# Nanobody design against a Chloroflexota NifU protein

The target was the NIF system FeS cluster assembly NifU N-terminal domain-containing protein from Chloroflexota.

Target sequence: MDQNNIDDIYRDRIILDHCRNPRNTSPIEYFDLKGDAVNPFCGDEIHFQIVLKGENSIERIQFSGEGCAINMASGSLLSEAVTGLTLKEAGQLAIRFVESMRKPIGEKVEGSFIGELSALISVRNFPVRVKCALLAWSALEDAISERK

Starting nanobody, numbered sequentially along the chain: EVQLVESGGGLVQPGGSLRLSCAASGFNFRSGQMSWVRQAPGKGLEWVATIPHSISLPYYVDSVKGRFTISRDNAKKSLYLQMNSLRAEDTAVYYCARIARGRRRRSRRGAIEHRGQGTLVTVSS

In silico complex, binder last:
Amino acid sequence: MDQNNIDDIYRDRIILDHCRNPRNTSPIEYFDLKGDAVNPFCGDEIHFQIVLKGENSIERIQFSGEGCAINMASGSLLSEAVTGLTLKEAGQLAIRFVESMRKPIGEKVEGSFIGELSALISVRNFPVRVKCALLAWSALEDAISERK
Amino acid sequence: EVQLVESGGGLVQPGGSLRLSCAASGFNFRSGQMSWVRQAPGKGLEWVATIPHSISLPYYVDSVKGRFTISRDNAKKSLYLQMNSLRAEDTAVYYCARIARGRRRRSRRGAIEHRGQGTLVTVSS
Repeated sequence: MDQNNIDDIYRDRIILDHCRNPRNTSPIEYFDLKGDAVNPFCGDEIHFQIVLKGENSIERIQFSGEGCAINMASGSLLSEAVTGLTLKEAGQLAIRFVESMRKPIGEKVEGSFIGELSALISVRNFPVRVKCALLAWSALEDAISERK
Repeated sequence: EVQLVESGGGLVQPGGSLRLSCAASGFNFRSGQMSWVRQAPGKGLEWVATIPHSISLPYYVDSVKGRFTISRDNAKKSLYLQMNSLRAEDTAVYYCARIARGRRRRSRRGAIEHRGQGTLVTVSS
């Protein structure tokens, strides 16, 4: 494969910013939920620790990860997007995001994603990188599933 | 106590199909990443497929892409591997595996926390 996929993705200012300056990475001492996902074939990892407000709302989420730039940016963007949401809202967001990323090239993606999270939709243009964008969302679903 | 019990292995001709099943108990199956690994005669363990969560995209080793499909049924606490277009090199003991959870683990590929006893798949004329 002779395509320069990584350089094209690095032209997205939001993805580049979140790869270079990941959010929500400061250690936390206590957490209510944790979620994990790994890709053993390439070594990408995402790990979340979640502090709940009450029993249902995400007050804080701590992100840590290893891997490609898209994996790191996705974890960072996800952590920002879900802070303040209920677990139900975060789970619904994850379902919508995964469905949007899996739509065939050429199908219109509904513009229902807010803020900087919409930048990840462009990863669809690089099919080999879609897996990198989805791993963090698997880790989130892992954490939410602890309550079910 | 965590238990993983594989079934569905057997003797099959090249080009044939098998469906492996893994019955899980003793942990929250809705949470956690599940995998199939295999060990061919005289070789080490090889990752075959992994599924982090039922809504996500599974990952496969290149040699089985397009032929094997991993799936999980959280309600039945079961993991599956549909194996089509089998080849002689797919001959191995197949293990259902649960990936270790946690931050700052020692392996970037994930560590196997639990695995079953395995089910033998033989692909031979």

Every structure, gain and loss described here was computed rather than measured.

## CDR1 and CDR2 along the target's helices

The first design, S31→Y/T50→P, ranked far lower than the starting nanobody, which remained the template, the best design so far. Binder S31 had hydrogen-bonded to target D142 and rested against S145, while binder T50 lay on target P40. The variant could not be placed reliably. Tyrosine may have crowded the helix, or proline distorted the binder's strand.

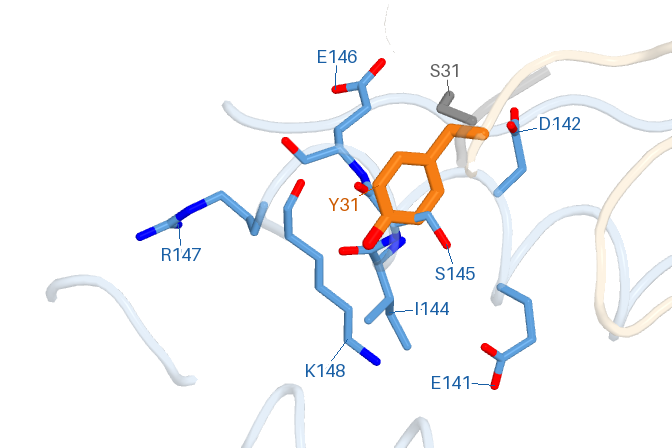
S31→Y overlaid on the template's pose near target D142, S145 and E146, with the old side chain gray, the new one orange and target residues blue. Throughout, dashed lines are the polar contacts of just the one model drawn; the text counts only contacts that most of the models share.

I55→V had a negative predicted effect. In CDR2, isoleucine had touched target I95 and E141; the shorter valine met V98 and E141, with a backbone hydrogen bond to the latter. Binder I99 gained contact with target V38, but binder H53 lost its hydrogen bond to target S145, suggesting that removing a methyl group let the loop settle differently.

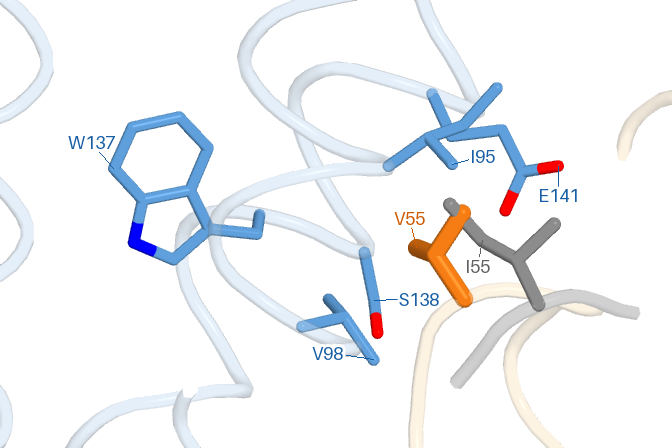
I55→V beside target I95, V98 and E141.

With R30→W, the design ranked far lower. Both side chains lay against target K148, so the contacts did not explain the drop. One possibility is that arginine's positive charge suited a helix carrying the target's acidic E141, D142 and E146.

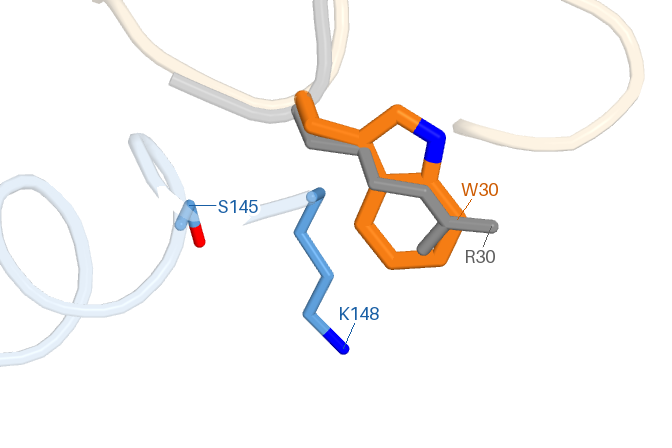
R30→W beside target S145 and K148.

The predicted effect of R30→S/H53→Y was negative. Serine gave up the contact with target K148 and only grazed S145. Tyrosine lay against target E141 and S145 but lacked histidine's hydrogen bond to S145. Nearby, binder S54 gained a hydrogen bond to target E141, while binder S56 lost its own to target S138. Either the missing arginine or the rearranged polar contacts could have been responsible.

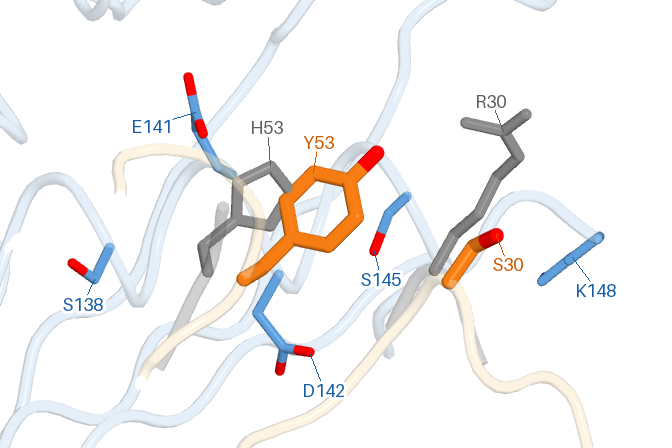
R30→S/H53→Y with target S138, E141, S145 and K148.

## The F41 loop, the acidic patch and their surroundings

Y59→S/R101→E ranked far lower. Binder Y59 had nestled among target N39, F41, K131 and L135, hydrogen-bonding to the K131 backbone. In CDR3, R101 had formed salt bridges with target D36, D142 and E146. No dependable binding geometry emerged for the variant. Glutamate probably met repulsion from that acidic patch, although losing the tyrosine ring could also have been costly.

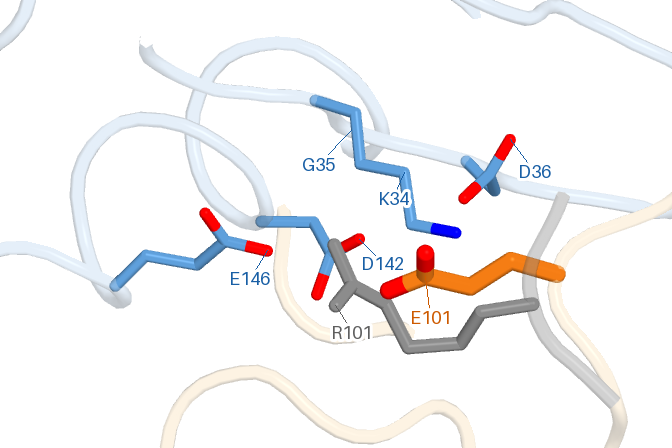
R101→E overlaid on the template's pose near target D36, D142 and E146.

For Q33→M/Y59→N, the predicted effect was strongly negative. Binder Q33 had hydrogen-bonded to the backbone of target V38, a role methionine is poorly equipped to fill. Asparagine was probably too short to span the space between target F41 and L135 as tyrosine had. The variant's placement was uncertain, and neither change could be singled out.

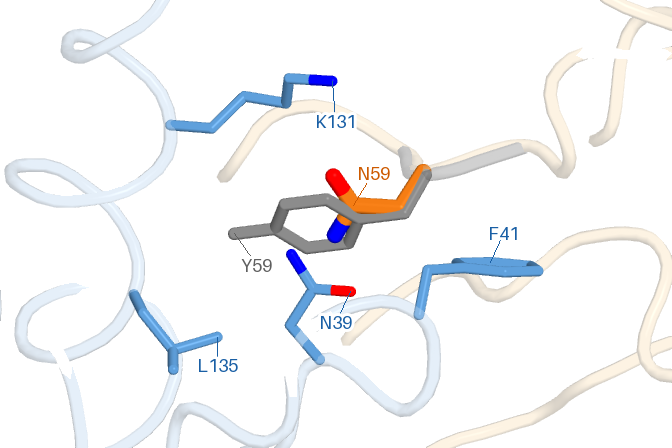
Y59→N overlaid on the template's pose among target N39, F41, K131 and L135.

The design carrying S56→W/R108→H ranked far lower. Binder S56 had hydrogen-bonded to target S138, whereas binder R108 only brushed target G43. A bulky indole may have forced CDR2 to rearrange, but without a reliable model of the complex the cause stayed open.

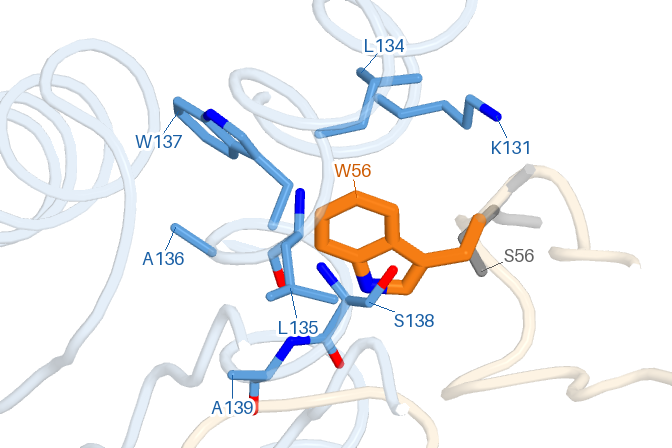
S56→W overlaid on the template's pose near target L134, L135 and S138.

N28→Y had a strongly negative predicted effect. This CDR1 asparagine had hydrogen-bonded to the backbone of target S145, near the end of the helix, and the variant found no convincing position on the target. A compact polar side chain seemed to suit this edge better than a large ring.

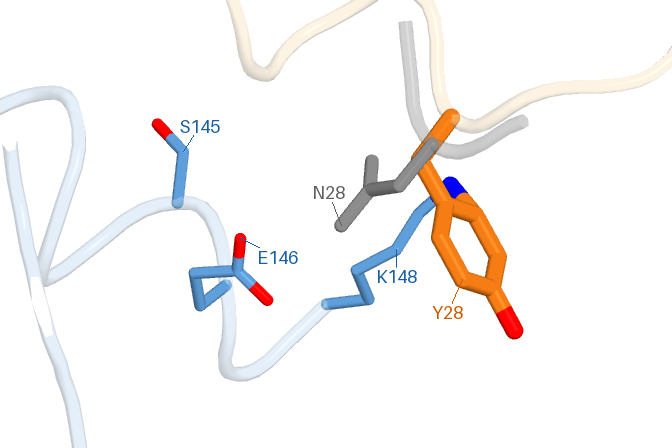
N28→Y near target S145, E146 and K148.

R101→K/R103→T ranked higher and became the template. Lysine kept the salt bridges to target D142 and E146, giving up the one to D36 and a hydrogen bond to the K34 backbone. Binder R103 had lain across target H47 and S64; threonine stayed against H47 and hydrogen-bonded to it. Binder S31 also gained a hydrogen bond to the target's D142 backbone and contact with E146. Shorter side chains may have seated the binder better while preserving the charge at 101, though neither change was tested alone.

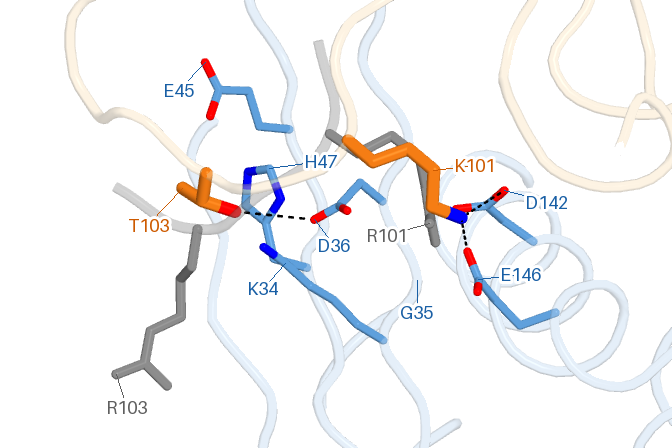
R101→K/R103→T with target D36, H47, D142 and E146.

Against this new template, G32→D/S56→D ranked far lower. The backbone of binder G32 had hydrogen-bonded to target D142, and binder S56 to target S138. The variant had no well-defined binding mode. Both changes brought carboxylates toward the helix bearing target E141 and D142, making repulsion a plausible cause.

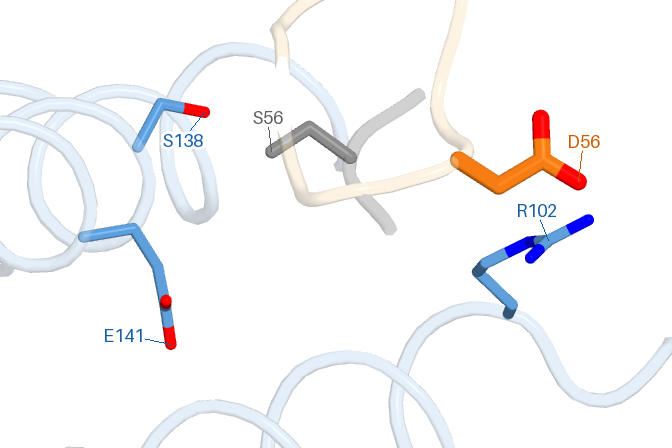
S56→D near target R102, S138 and E141.

## The target's V38–F41 segment

The predicted effect of G110→P was positive, and the change was carried forward. Glycine had made no lasting contact, whereas proline settled against target V38 and P40. Elsewhere in CDR3, the G102 backbone gained a hydrogen bond to target H47, and binder R104 came against target E45. Proline likely supplied a nonpolar surface for this patch while stiffening the loop in a useful shape.

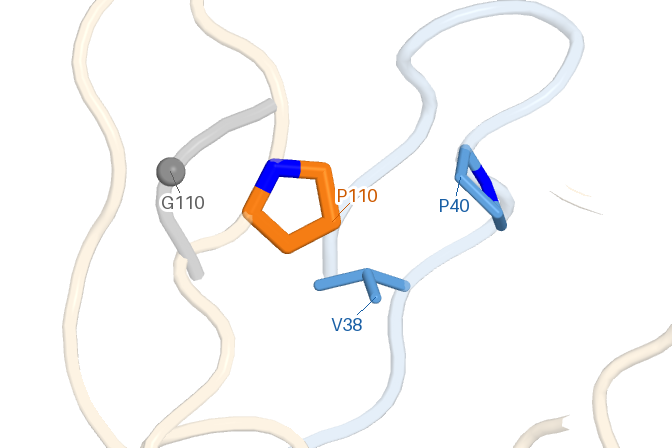
G110→P beside target V38 and P40, with the previous binder overlaid on the new pose.

Y59→V ranked far lower than the updated template. Valine retained contact with target F41 but lost N39, K131 and L135, along with the hydrogen bond to the K131 backbone. As an isolated change, it suggested that hydrophobicity was insufficient here without tyrosine's reach.

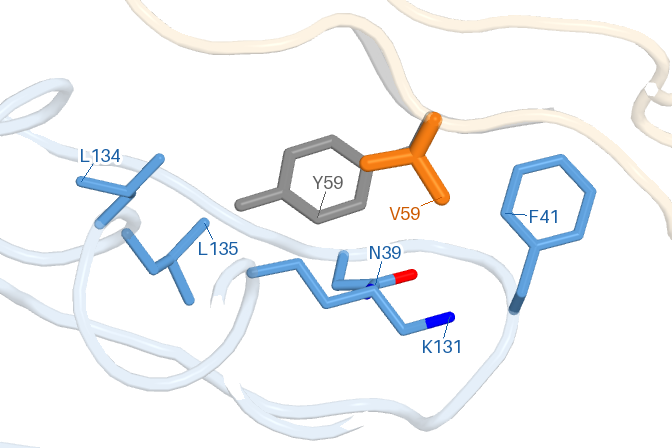
Y59→V among target N39, F41, K131 and L135.

Y59→G had a negative predicted effect. Glycine scarcely reached target F41 and lost tyrosine's other contacts, and binder R104 slipped away from target E45. This again pointed to the value of filling the site, although the contacts did not explain why glycine cost less than valine.

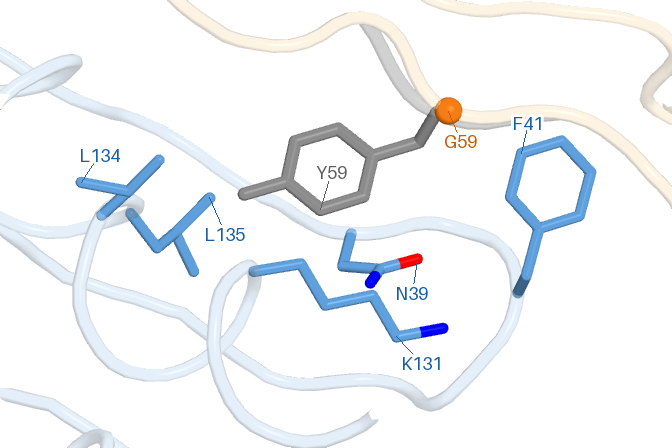
Y59→G among target N39, F41, K131 and L135.

## The helical face and the H47 strand

With N28→Y/R109→V, the design ranked far lower. In this template, binder N28 only skimmed target S145, E146 and K148. Tyrosine hydrogen-bonded to the S145 backbone and leaned on K148, yet binder S31 lost its packing against target S145 and E146. Valine dropped arginine's faint contact with target P40. The ring may have displaced CDR1, consistent with the earlier result for N28→Y alone, but valine could have contributed.

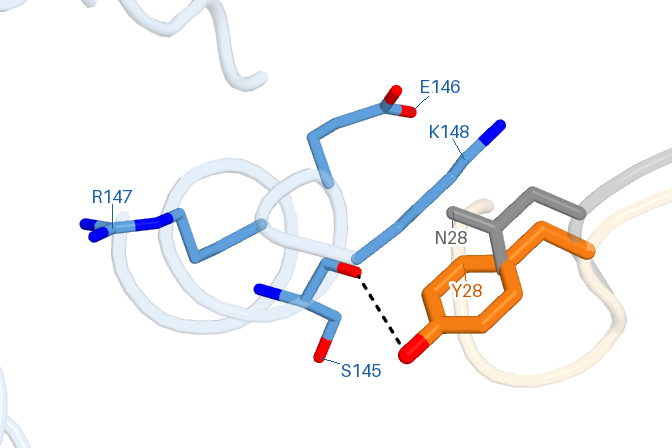
N28→Y beside target S145, E146, R147 and K148.

P58→T/T103→P ranked higher, and both changes entered the template. Binder P58 had hardly met target K131, whereas the threonine backbone hydrogen-bonded to it; proline at 103 kept the contact with target H47. Binder L57 shifted from target R102 to L135, and the binder's S56 backbone gained a hydrogen bond to target R102. Hydrogen bonds from binder Y59 to target K131 and from binder G102 to target H47 were lost. Freeing the CDR2 backbone, stiffening CDR3, or both may have outweighed those losses.

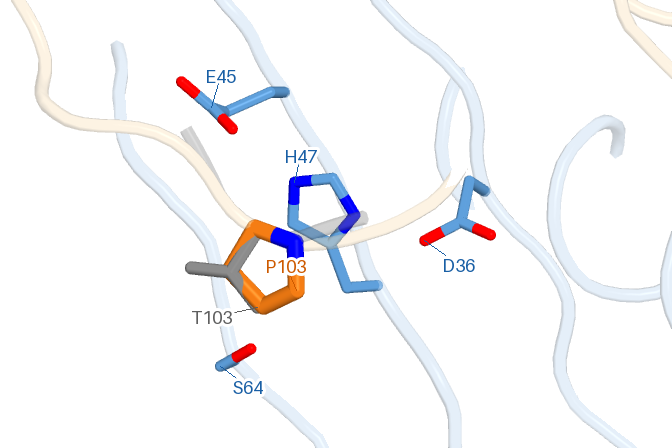
T103→P with target D36, E45, H47 and S64.

For S56→W/G102→Y, the predicted effect was negative. Tryptophan traded the backbone hydrogen bond to target R102 for contact with V98, L134, W137, S138 and E141, including a hydrogen bond to E141. Binder S54 also gained hydrogen bonds to target S138 and E141. However, tyrosine lost glycine's backbone bond to target D36, and binder N28 and S31 lost theirs to the backbone of the target helix. The extra CDR2 packing apparently did not repay the loosening of the other loops.

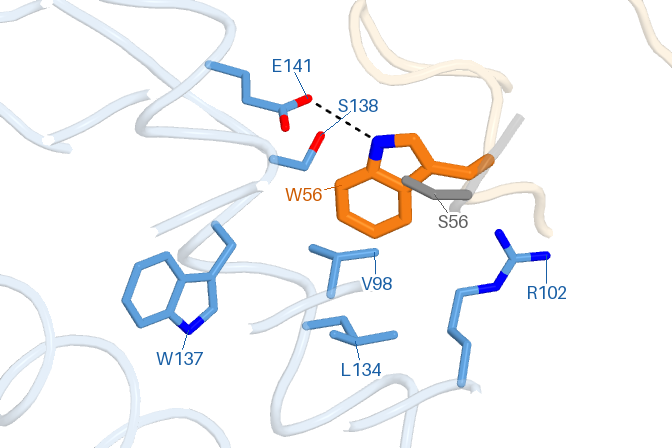
S56→W among target V98, R102, L134, W137, S138 and E141.

S56→K/Y59→H ranked far lower, leaving the template unchanged. Lysine preserved the backbone hydrogen bond to target R102 but brought a like charge near it. Histidine touched target N39 and F41 and hydrogen-bonded to N39, without reaching K131 or L135. Binder Q33 and S54 gained contacts with target A37 and E141, respectively, while binder N28 and S31 lost their bonds to the helix backbone. The smaller ring, the added charge or both may have shifted the binder.

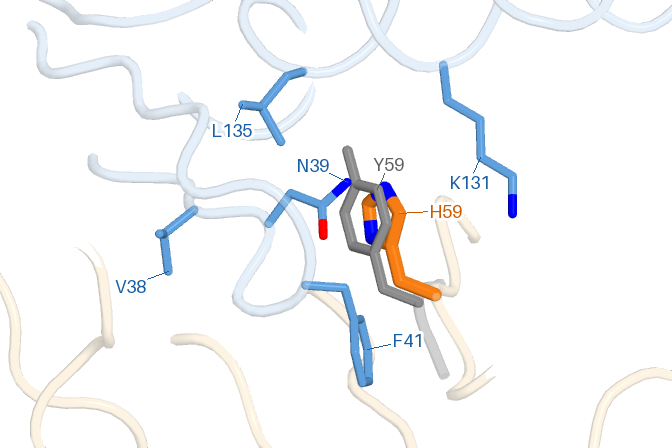
Y59→H with target N39, F41, K131 and L135.

## The interface as a whole

The best design carried P58→T/R101→K/R103→P/G110→P. It ranked far higher than the starting nanobody, and its interface was predicted with confidence.

Final sequence: EVQLVESGGGLVQPGGSLRLSCAASGFNFRSGQMSWVRQAPGKGLEWVATIPHSISLTYYVDSVKGRFTISRDNAKKSLYLQMNSLRAEDTAVYYCARIAKGPRRRSRRPAIEHRGQGTLVTVSS

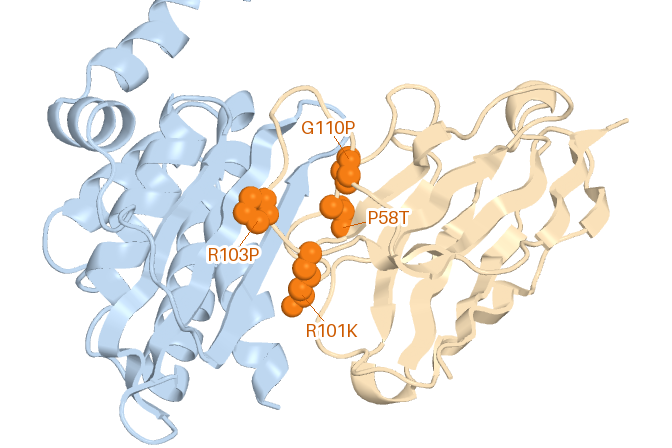
The final complex, with the target pale blue, the binder pale orange and side chains that differ from the start as orange spheres.

The predictions favored tyrosine at binder position 59, bridging target N39 and F41 to K131 and L135. Binder W47, T50 and V61 covered the target's P40–F41 loop, and proline at 110, the only gain traced to an isolated change, added nonpolar contact with target V38 and P40. At the acidic patch, they favored a positive side chain at binder 101, facing target D142 and E146. Threonine at binder 58 and proline at 103, beside target K131 and H47 respectively, were supported only as a pair.

In CDR1, the predictions favored compact N28, S31 and G32 for hydrogen bonding along the target helix, Q33 against the target's V38 backbone, and arginine at 30. They argued against shrinking binder Y59 or I55 and against large aromatics at 28 or 30. On the weaker evidence of paired changes, they also discouraged acidic residues at binder 32, 56 or 101, and bulky ones at 31, 56 or 102. Added packing was not favored where it came with the loss of CDR1's close fit against the helix.